User: The target is 8-oxo-dGTP diphosphatase from Peptoniphilaceae.

Target sequence: MSEMRRIYDENFNYQGYMKERSQPLAPEEYYVVAGVMVVSRGKLLITKRAAGKTFEHQWEFTMGSVVGEETPLEGALRELSEEVGISVTKNDVDLLGTLKEEQKHSKIFLLVKDVDKITMQASEVEDYRFVGKEELENMLARGEFAPPMAARIKTYLPKIGDKLSD

Starting nanobody: QVQLQESGGGLVQPGGSLRLSCAASGFTINDYVMYWVRQAPEKGLEWVSTIGKGTDRGYYKDSVKGRFTVSRDNAKNTLYLQMNSLKPEDAAQYYCATFDIGPDTIIYYRGQGTQVTVSS

Structure prediction before any mutation:
């Protein structure tokens, strides 16, 4: 069962058609990914990508393709619930920003909420951690994050740094 | 002015070895996390290996772990991928890569690639 993704141009204009995840993209075609950076008790929630995935065993925050008729916010919250078992509403998150990347537009949201329980989706996530600012920066320098996730984290670290402790 | 140029590909028999090079200019390679990726004709880009900035520690996709080694030579500003025990499934165009960030964009840098062919 393939997930359908809306296709946009580089300026974030919907082109009026969808493609399955498995279909190749023409150079001018973009899709949307959306995700949530979760800060709990001054620490960022990160997850380790399961074996068999691109960038397997590398760290990331919750993010995935926006599919079907959902908005980027709806997609981000759905991925959060599916991958780590955190269910929140649109009123609990704020938009950090939008990035243009190679053939994707990324919408990244922030949740600041104390989280007591993580329920991992084993097909996607093999481990999780909550990391403070200093360890996050060290992990970035050591190359421990999947490359697109490293880039996104570095982009927004100035905006969330005062919410992170050590 | 960031440029990456891969070399060292070629034809090798199964079980053979190759050493790929990635000469970098316009930046200091030791200050960046660097990547090796590859692309076979009927597949998308596939991550192979990562090396952290200022370190010799590499990370590898499971299918190449133990066979491939990533390293850099800071004096030559060059990244390497030593590939041993090559298999037909390793045949691909190999690229080195890195990224930079802007205020609302991420810029990915990648060279033209070098072809690795494994045949009996």
């Amino acid at each position: 069962m393939s997930e359908m993704r809306r296709i946009y141009d580089e300026n974030f204009n919907y082109q009026g058609y969808m493609k399955e995840r498995s279909q190749p993209l023409a150079p001018e075609e973009y899709y949307v990914v959306a995700g949530v950076m979760v800060v709990s008790r001054g620490k960022l929630l990160i997850t380790k990508r399961a074996a068999g995935k691109t960038f397997e065993h590398q760290w990331e925050f919750t993010m995935g393709s926006v599919v079907g008729e959902e908005t980027p916010l709806e997609g981000a919250l759905r991925e959060l619930s599916e991958e780590v078992g955190i269910s929140v509403t649109k009123n609990d998150v704020d938009l950090l920003g939008t990035l243009k990347e190679e053939q994707k537009h990324s919408k990244i949201f922030l949740l600041v909420k104390d989280v007591d329980k993580i329920t991992m989706q084993a097909s996607e996530v093999e481990d999780y951690r909550f990391v403070g600012k200093e360890e996050l920066e060290n992990m970035l320098a050591r190359g421990e994050f999947a490359p697109p996730m490293a880039a996104r984290i570095k982009t927004y670290l100035p905006k969330i740094g005062d919410k992170l402790s050590d | 002015q960031v440029q990456l140029q891969e070399s060292g590909g070629g034809l090798v028999q199964p079980g053979g070895s190759l050493r790929l090079s990635c000469a970098a200019s316009g930046f200091t390679i030791n200050d960046y996390v660097m990547y090796w990726v590859r692309q076979a004709p009927e597949k998308g880009l596939e991550w192979v290996s990562t090396i952290g900035k200022g370190t010799d520690r590499g990370y590898y996709k499971d299918s190449v772990k133990g066979r491939f080694t990533v390293s850099r030579d800071n004096a030559k500003n060059t990244l390497y991928l030593q590939m041993n025990s090559l298999k037909p499934e390793d045949a691909a165009q190999y690229y080195c890569a890195t990224f930079d960030i802007g205020p609302d964009t991420i810029i990915y840098y990648r060279g033209q690639g070098t072809q690795v062919t494994v045949s009996s």

Advisor: Every structure and binding effect described here is computed by a predictive model rather than measured.

User: With the starting nanobody as the reference, what does Phe99His in its CDR3 do?

Advisor: It is predicted to weaken binding greatly. Phe99 lies against Ala150, Ala151 and Lys154 on a target helix, and histidine keeps only Ala151. The smaller, more polar ring probably covers this largely nonpolar surface less well.

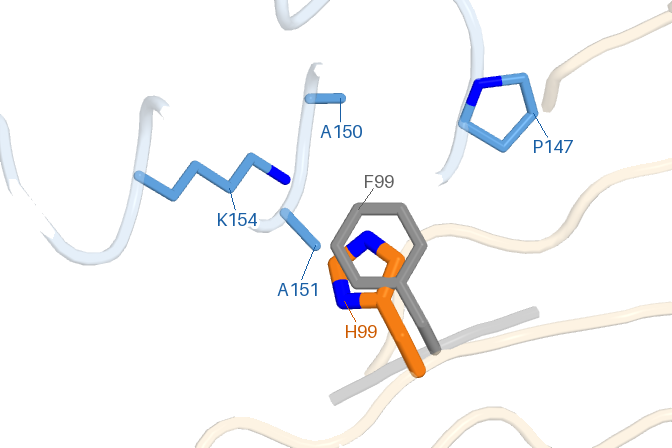
Phe99His near target Ala150, Ala151 and Lys154, with the old side chain gray, the new one orange and target residues blue. In every panel, a dashed line is a polar contact in that particular model; the description keeps to bonds found in a majority of the models.

User: What about Val33Phe in CDR1?

Advisor: The mutation is predicted to be neutral, so the reference stays. Valine touches target Gly143, whereas phenylalanine reaches Ala141 and Lys154. Meanwhile, binder Phe99 trades target Ala150 and Lys154 for Pro147 and Pro148, so gains and losses may cancel.

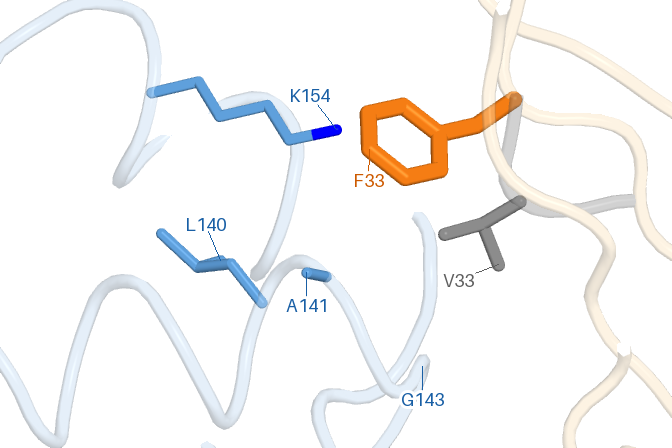
Val33Phe beside target Ala141, Gly143 and Lys154.

User: And Gly52Lys in CDR2 with Ile106Trp in CDR3?

Advisor: This mutant comes out far behind in the prediction. Binder Gly52 grazes target residues 141 to 143, while Ile106 nestles among target Leu99, Glu101, Ala151 and Arg152, its backbone hydrogen-bonded to that of Lys100. Either larger side chain could cause crowding, but the mutant cannot be placed reliably enough to tell.

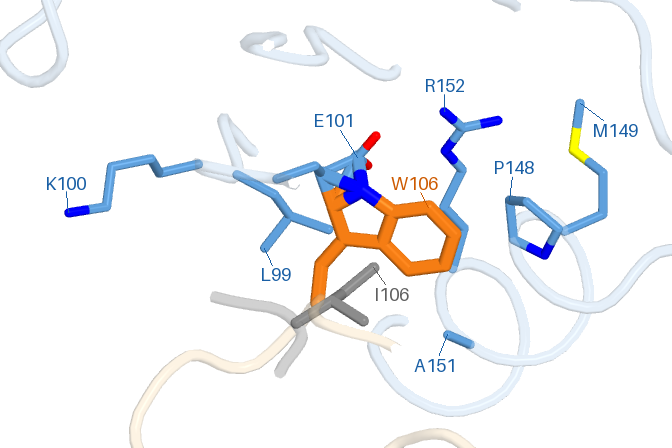
Ile106Trp among target Leu99, Lys100, Glu101, Ala151 and Arg152.

User: How does Ile106Asn fare alone?

Advisor: Predicted affinity falls sharply. Asparagine hydrogen-bonds to target Thr155 but gives up isoleucine's packing, and binder residues 104 and 106 both lose their backbone bonds to target Lys100. The hydrophobic isoleucine appears to anchor CDR3 against that strand.

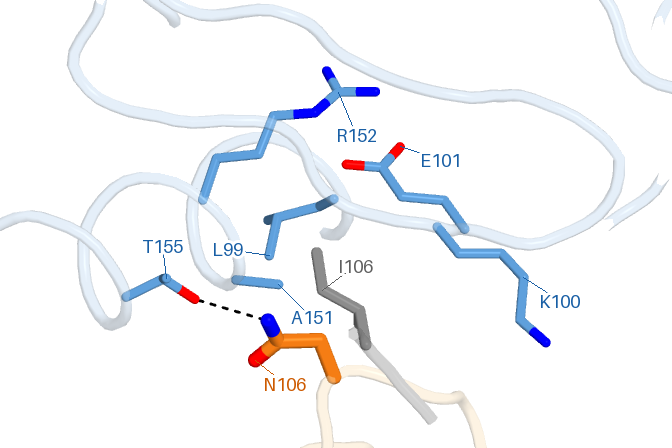
Ile106Asn with target Leu99, Lys100, Arg152 and Thr155.

User: What happens with Thr50Arg in CDR2 and Ile101Gln in CDR3?

Advisor: The pair is strongly disfavored by the calculation, and no dependable complex emerges. In the reference, Thr50 rests on target Gly143, and Ile101 on target Ala151 and Lys154. Arginine may be too long or glutamine too polar, but their effects cannot be separated.

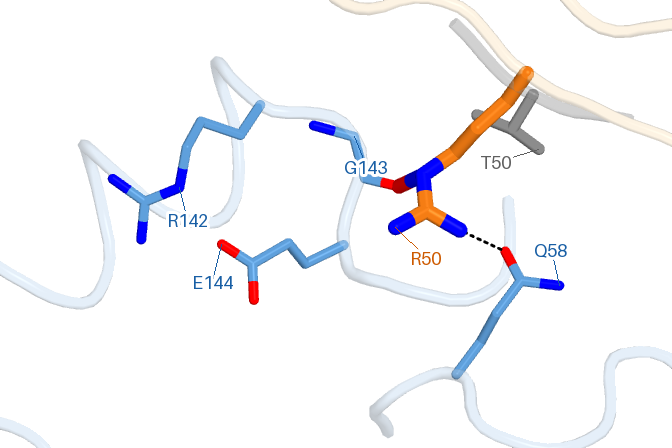
Thr50Arg near target Gln58, Arg142, Gly143 and Glu144.

User: What about Ile101Leu with Tyr108Leu, both in CDR3?

Advisor: Together they are predicted to strengthen binding, and this mutant becomes the reference. Leu101 keeps the contacts with target Ala151 and Lys154. Tyr108 skims target Glu101, Glu102, Pro148 and Ala151, while Leu108 brushes only Glu102. Binder Phe99 gains target Pro147 but leaves Ala150 and Lys154, and binder Thr105 loses its hydrogen bond to target Lys100. The loop may sit more comfortably, though the contacts offer no clear explanation.

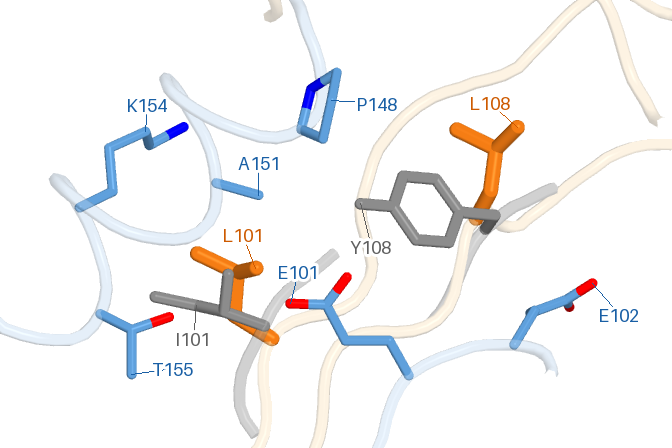
Ile101Leu and Tyr108Leu with target Glu102, Pro148, Ala151 and Lys154.

User: What does Val33Phe do on this reference?

Advisor: Predicted affinity rises, and Phe33 is carried forward. Valine here touches target Ala141, and phenylalanine keeps that contact while adding Lys154. Binder Phe99 gains target Pro148. In the framework, Trp47 gains target Gly143, and Leu45 forms a backbone hydrogen bond with target Phe55. Since the same mutation is neutral in the starting nanobody, its value seems to depend on CDR3.

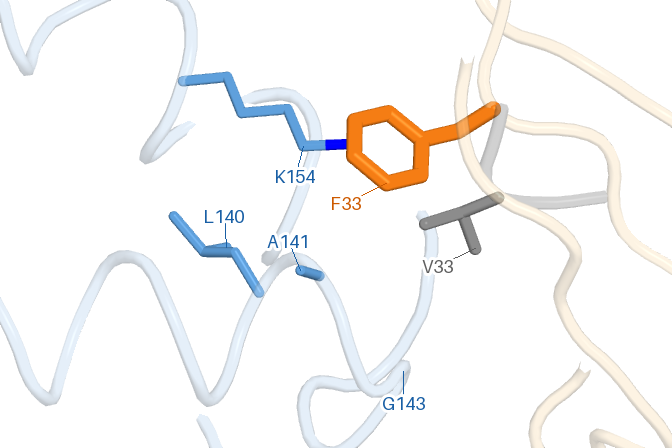
Val33Phe with target Leu140, Ala141, Gly143 and Lys154.

User: And restoring the tyrosine with Leu108Tyr?

Advisor: That is predicted to be deleterious, so leucine stays. Where leucine hardly meets the target, tyrosine hydrogen-bonds to target Glu101 and presses against Pro148 and Ala151. However, binder Phe99 loses target Pro147 and Pro148 while regaining Lys154. Tyrosine's own contacts may come at the expense of a better seat for Phe99.

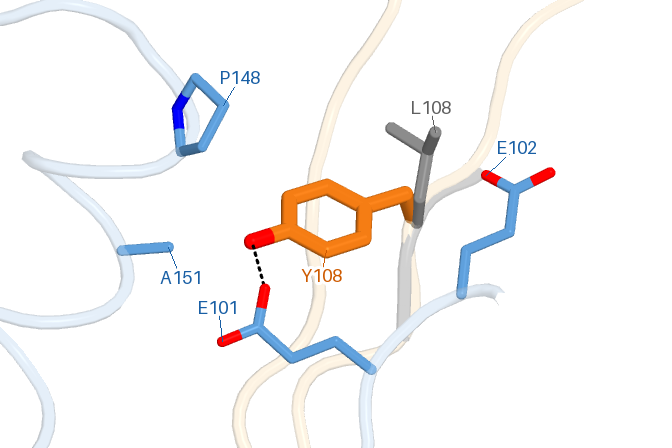
Leu108Tyr near target Glu101, Glu102, Pro148 and Ala151.

User: How about Phe33Asn with Leu108Lys?

Advisor: Predicted affinity drops steeply, with no trustworthy binding arrangement. Asparagine removes the ring that meets target Ala141 and Lys154, and lysine puts a charge at a position near target Glu102. That charge might look complementary, but neither mutation is isolated, so the cause remains open.

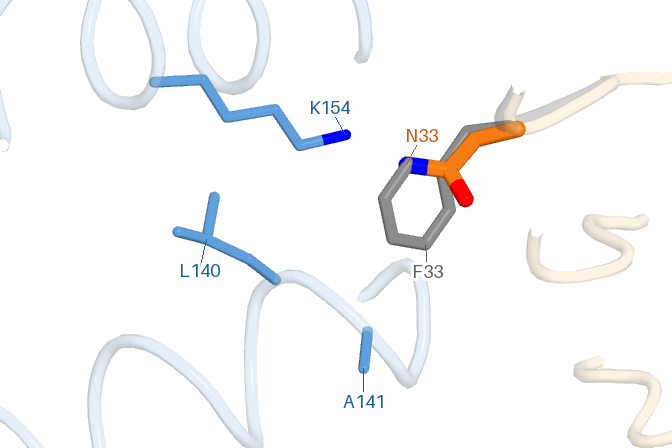
Phe33Asn laid onto the reference pose, near target Leu140, Ala141 and Lys154.

User: What do Phe99Tyr and Thr105Asp do in CDR3?

Advisor: They are predicted to weaken binding severely, and the nanobody docks differently. Phe99 sits on target Pro147, Pro148 and Ala151, but Tyr99 meets target Thr54 instead. Thr105 lightly touches target Leu99 and Lys100, whereas Asp105 forms salt bridges with target Arg49 and Lys53 and hydrogen bonds with Thr54. These polar contacts apparently fail to make up for the original packing.

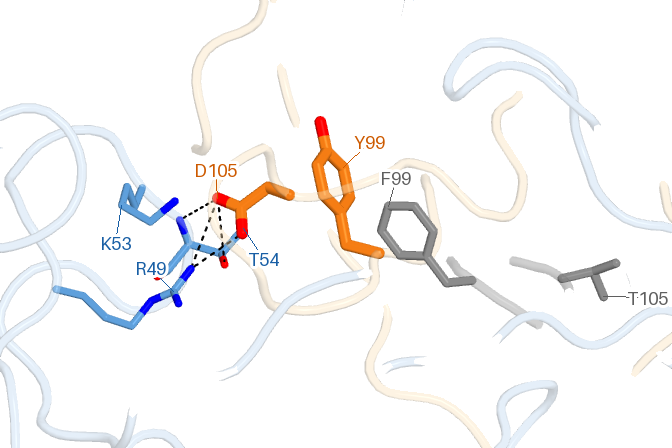
Thr105Asp and Phe99Tyr near target Arg49, Lys53 and Thr54, with the old binder laid onto the new pose.

User: And Thr105Trp with Leu108Lys?

Advisor: The calculation heavily disfavors this mutant and leaves its position uncertain. Both original residues make only glancing contact, Thr105 with target Leu99 and Lys100, and Leu108 with target Glu102. Light contact evidently does not guarantee tolerance of added bulk or charge.

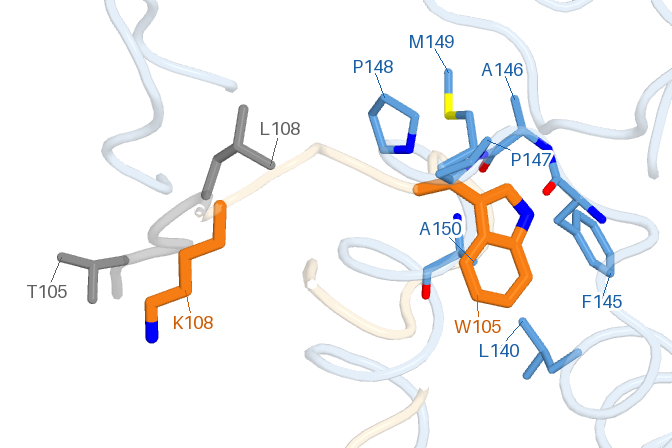
Thr105Trp and Leu108Lys laid onto the reference pose, with target Phe145, Pro147 and Pro148.

User: What about Leu101Thr with Leu108Phe?

Advisor: It comes out far behind in the prediction. Leu101 leans on target Ala151 and Lys154, while threonine only grazes Ala151 and Thr155. Phe108, like leucine, scarcely reaches target Glu102. Lost hydrophobic packing at 101 is a plausible cause, although the ring at 108 may contribute.

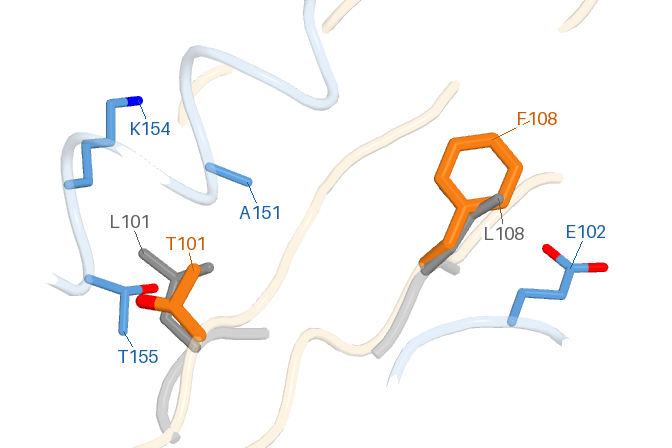
Leu101Thr and Leu108Phe with target Glu102, Ala151, Lys154 and Thr155.

User: How does Ile106Trp do alongside Leu108Lys?

Advisor: The combination is predicted to be highly deleterious and gives no reliable complex. Tryptophan may not fit isoleucine's niche between the target's Leu99 strand and Ala151 helix. Yet every mutant with Lys108 also fares badly, so either mutation could be responsible.

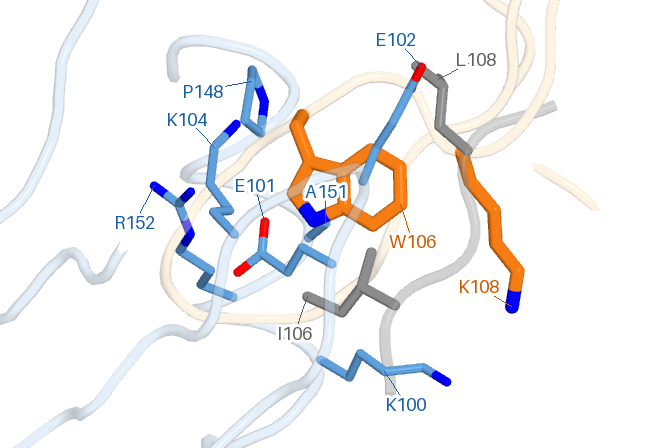
Ile106Trp and Leu108Lys laid onto the reference pose, near target Lys100, Glu101, Glu102, Ala151 and Arg152.

User: What about Tyr35Asp in CDR1 with Tyr59Phe in CDR2?

Advisor: Binding is predicted to weaken greatly, and the mutant's placement is unresolved. Tyr35 normally covers target Pro147, and Tyr59 lies along target Ala141 and Arg142. Replacing a ring on proline with a small charged group is the more drastic change, but losing the hydroxyl at 59 could also matter.

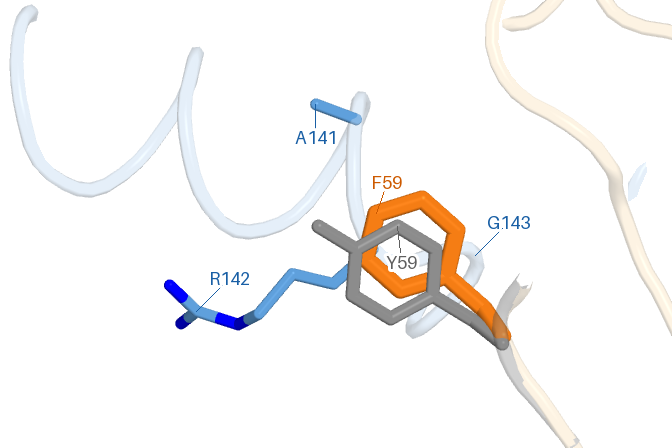
Tyr59Phe laid onto the reference pose, beside target Ala141, Arg142 and Gly143.

User: And Phe33Asp in CDR1 with Asp104Tyr in CDR3?

Advisor: This mutant comes out ahead in the prediction and becomes the reference. Asp33 exchanges the ring's packing against target Ala141 and Lys154 for a salt bridge with that lysine. Tyr104 keeps aspartate's backbone hydrogen bond to target Lys100, while binder Trp47 loses target Phe55. The charge pairing may explain the gain, but neither mutation can be credited alone.

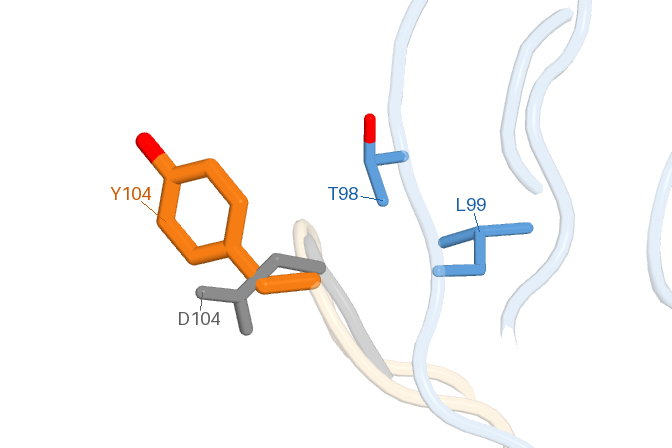
Asp104Tyr beside target Thr98 and Leu99.

User: Which design ranks highest overall, and what does this target want from a binder?

Advisor: The nanobody carrying Val33Asp, Ile101Leu, Asp104Tyr and Tyr108Leu ranks highest, far ahead of the start in the prediction, with a confidently modelled interface.

Its sequence: QVQLQESGGGLVQPGGSLRLSCAASGFTINDYDMYWVRQAPEKGLEWVSTIGKGTDRGYYKDSVKGRFTVSRDNAKNTLYLQMNSLKPEDAAQYYCATFDLGPYTIILYRGQGTQVTVSS

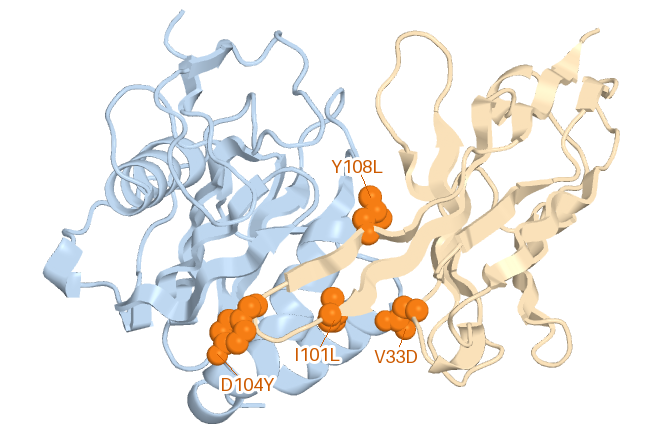
The whole final complex, with the target pale blue, the binder pale orange and side chains that differ from the start as orange spheres.

The predictions favor a hydrophobic CDR3 gathered around target Ala151. Binder Phe99 covers target Pro147 and Pro148, Leu101 reaches target Lys154, and Ile106 fits between helix and strand. The backbones of binder residues 104 and 106 pair with target Lys100, and at binder position 108 leucine is preferred to tyrosine despite touching less.

Around this core, the favored design sets Asp33 against target Lys154, a choice assessed only together with Tyr104. It keeps Tyr35 on target Pro147, Tyr59 on target Ala141 and Arg142, and framework Leu45 and Trp47 on target Phe55 and Gln58, respectively.

The predictions argue most directly against the polar replacements His99 and Asn106 in the binder. Polar residues at 101, Trp106, Lys108 and Asp35 also look risky, though that evidence comes only from paired mutations.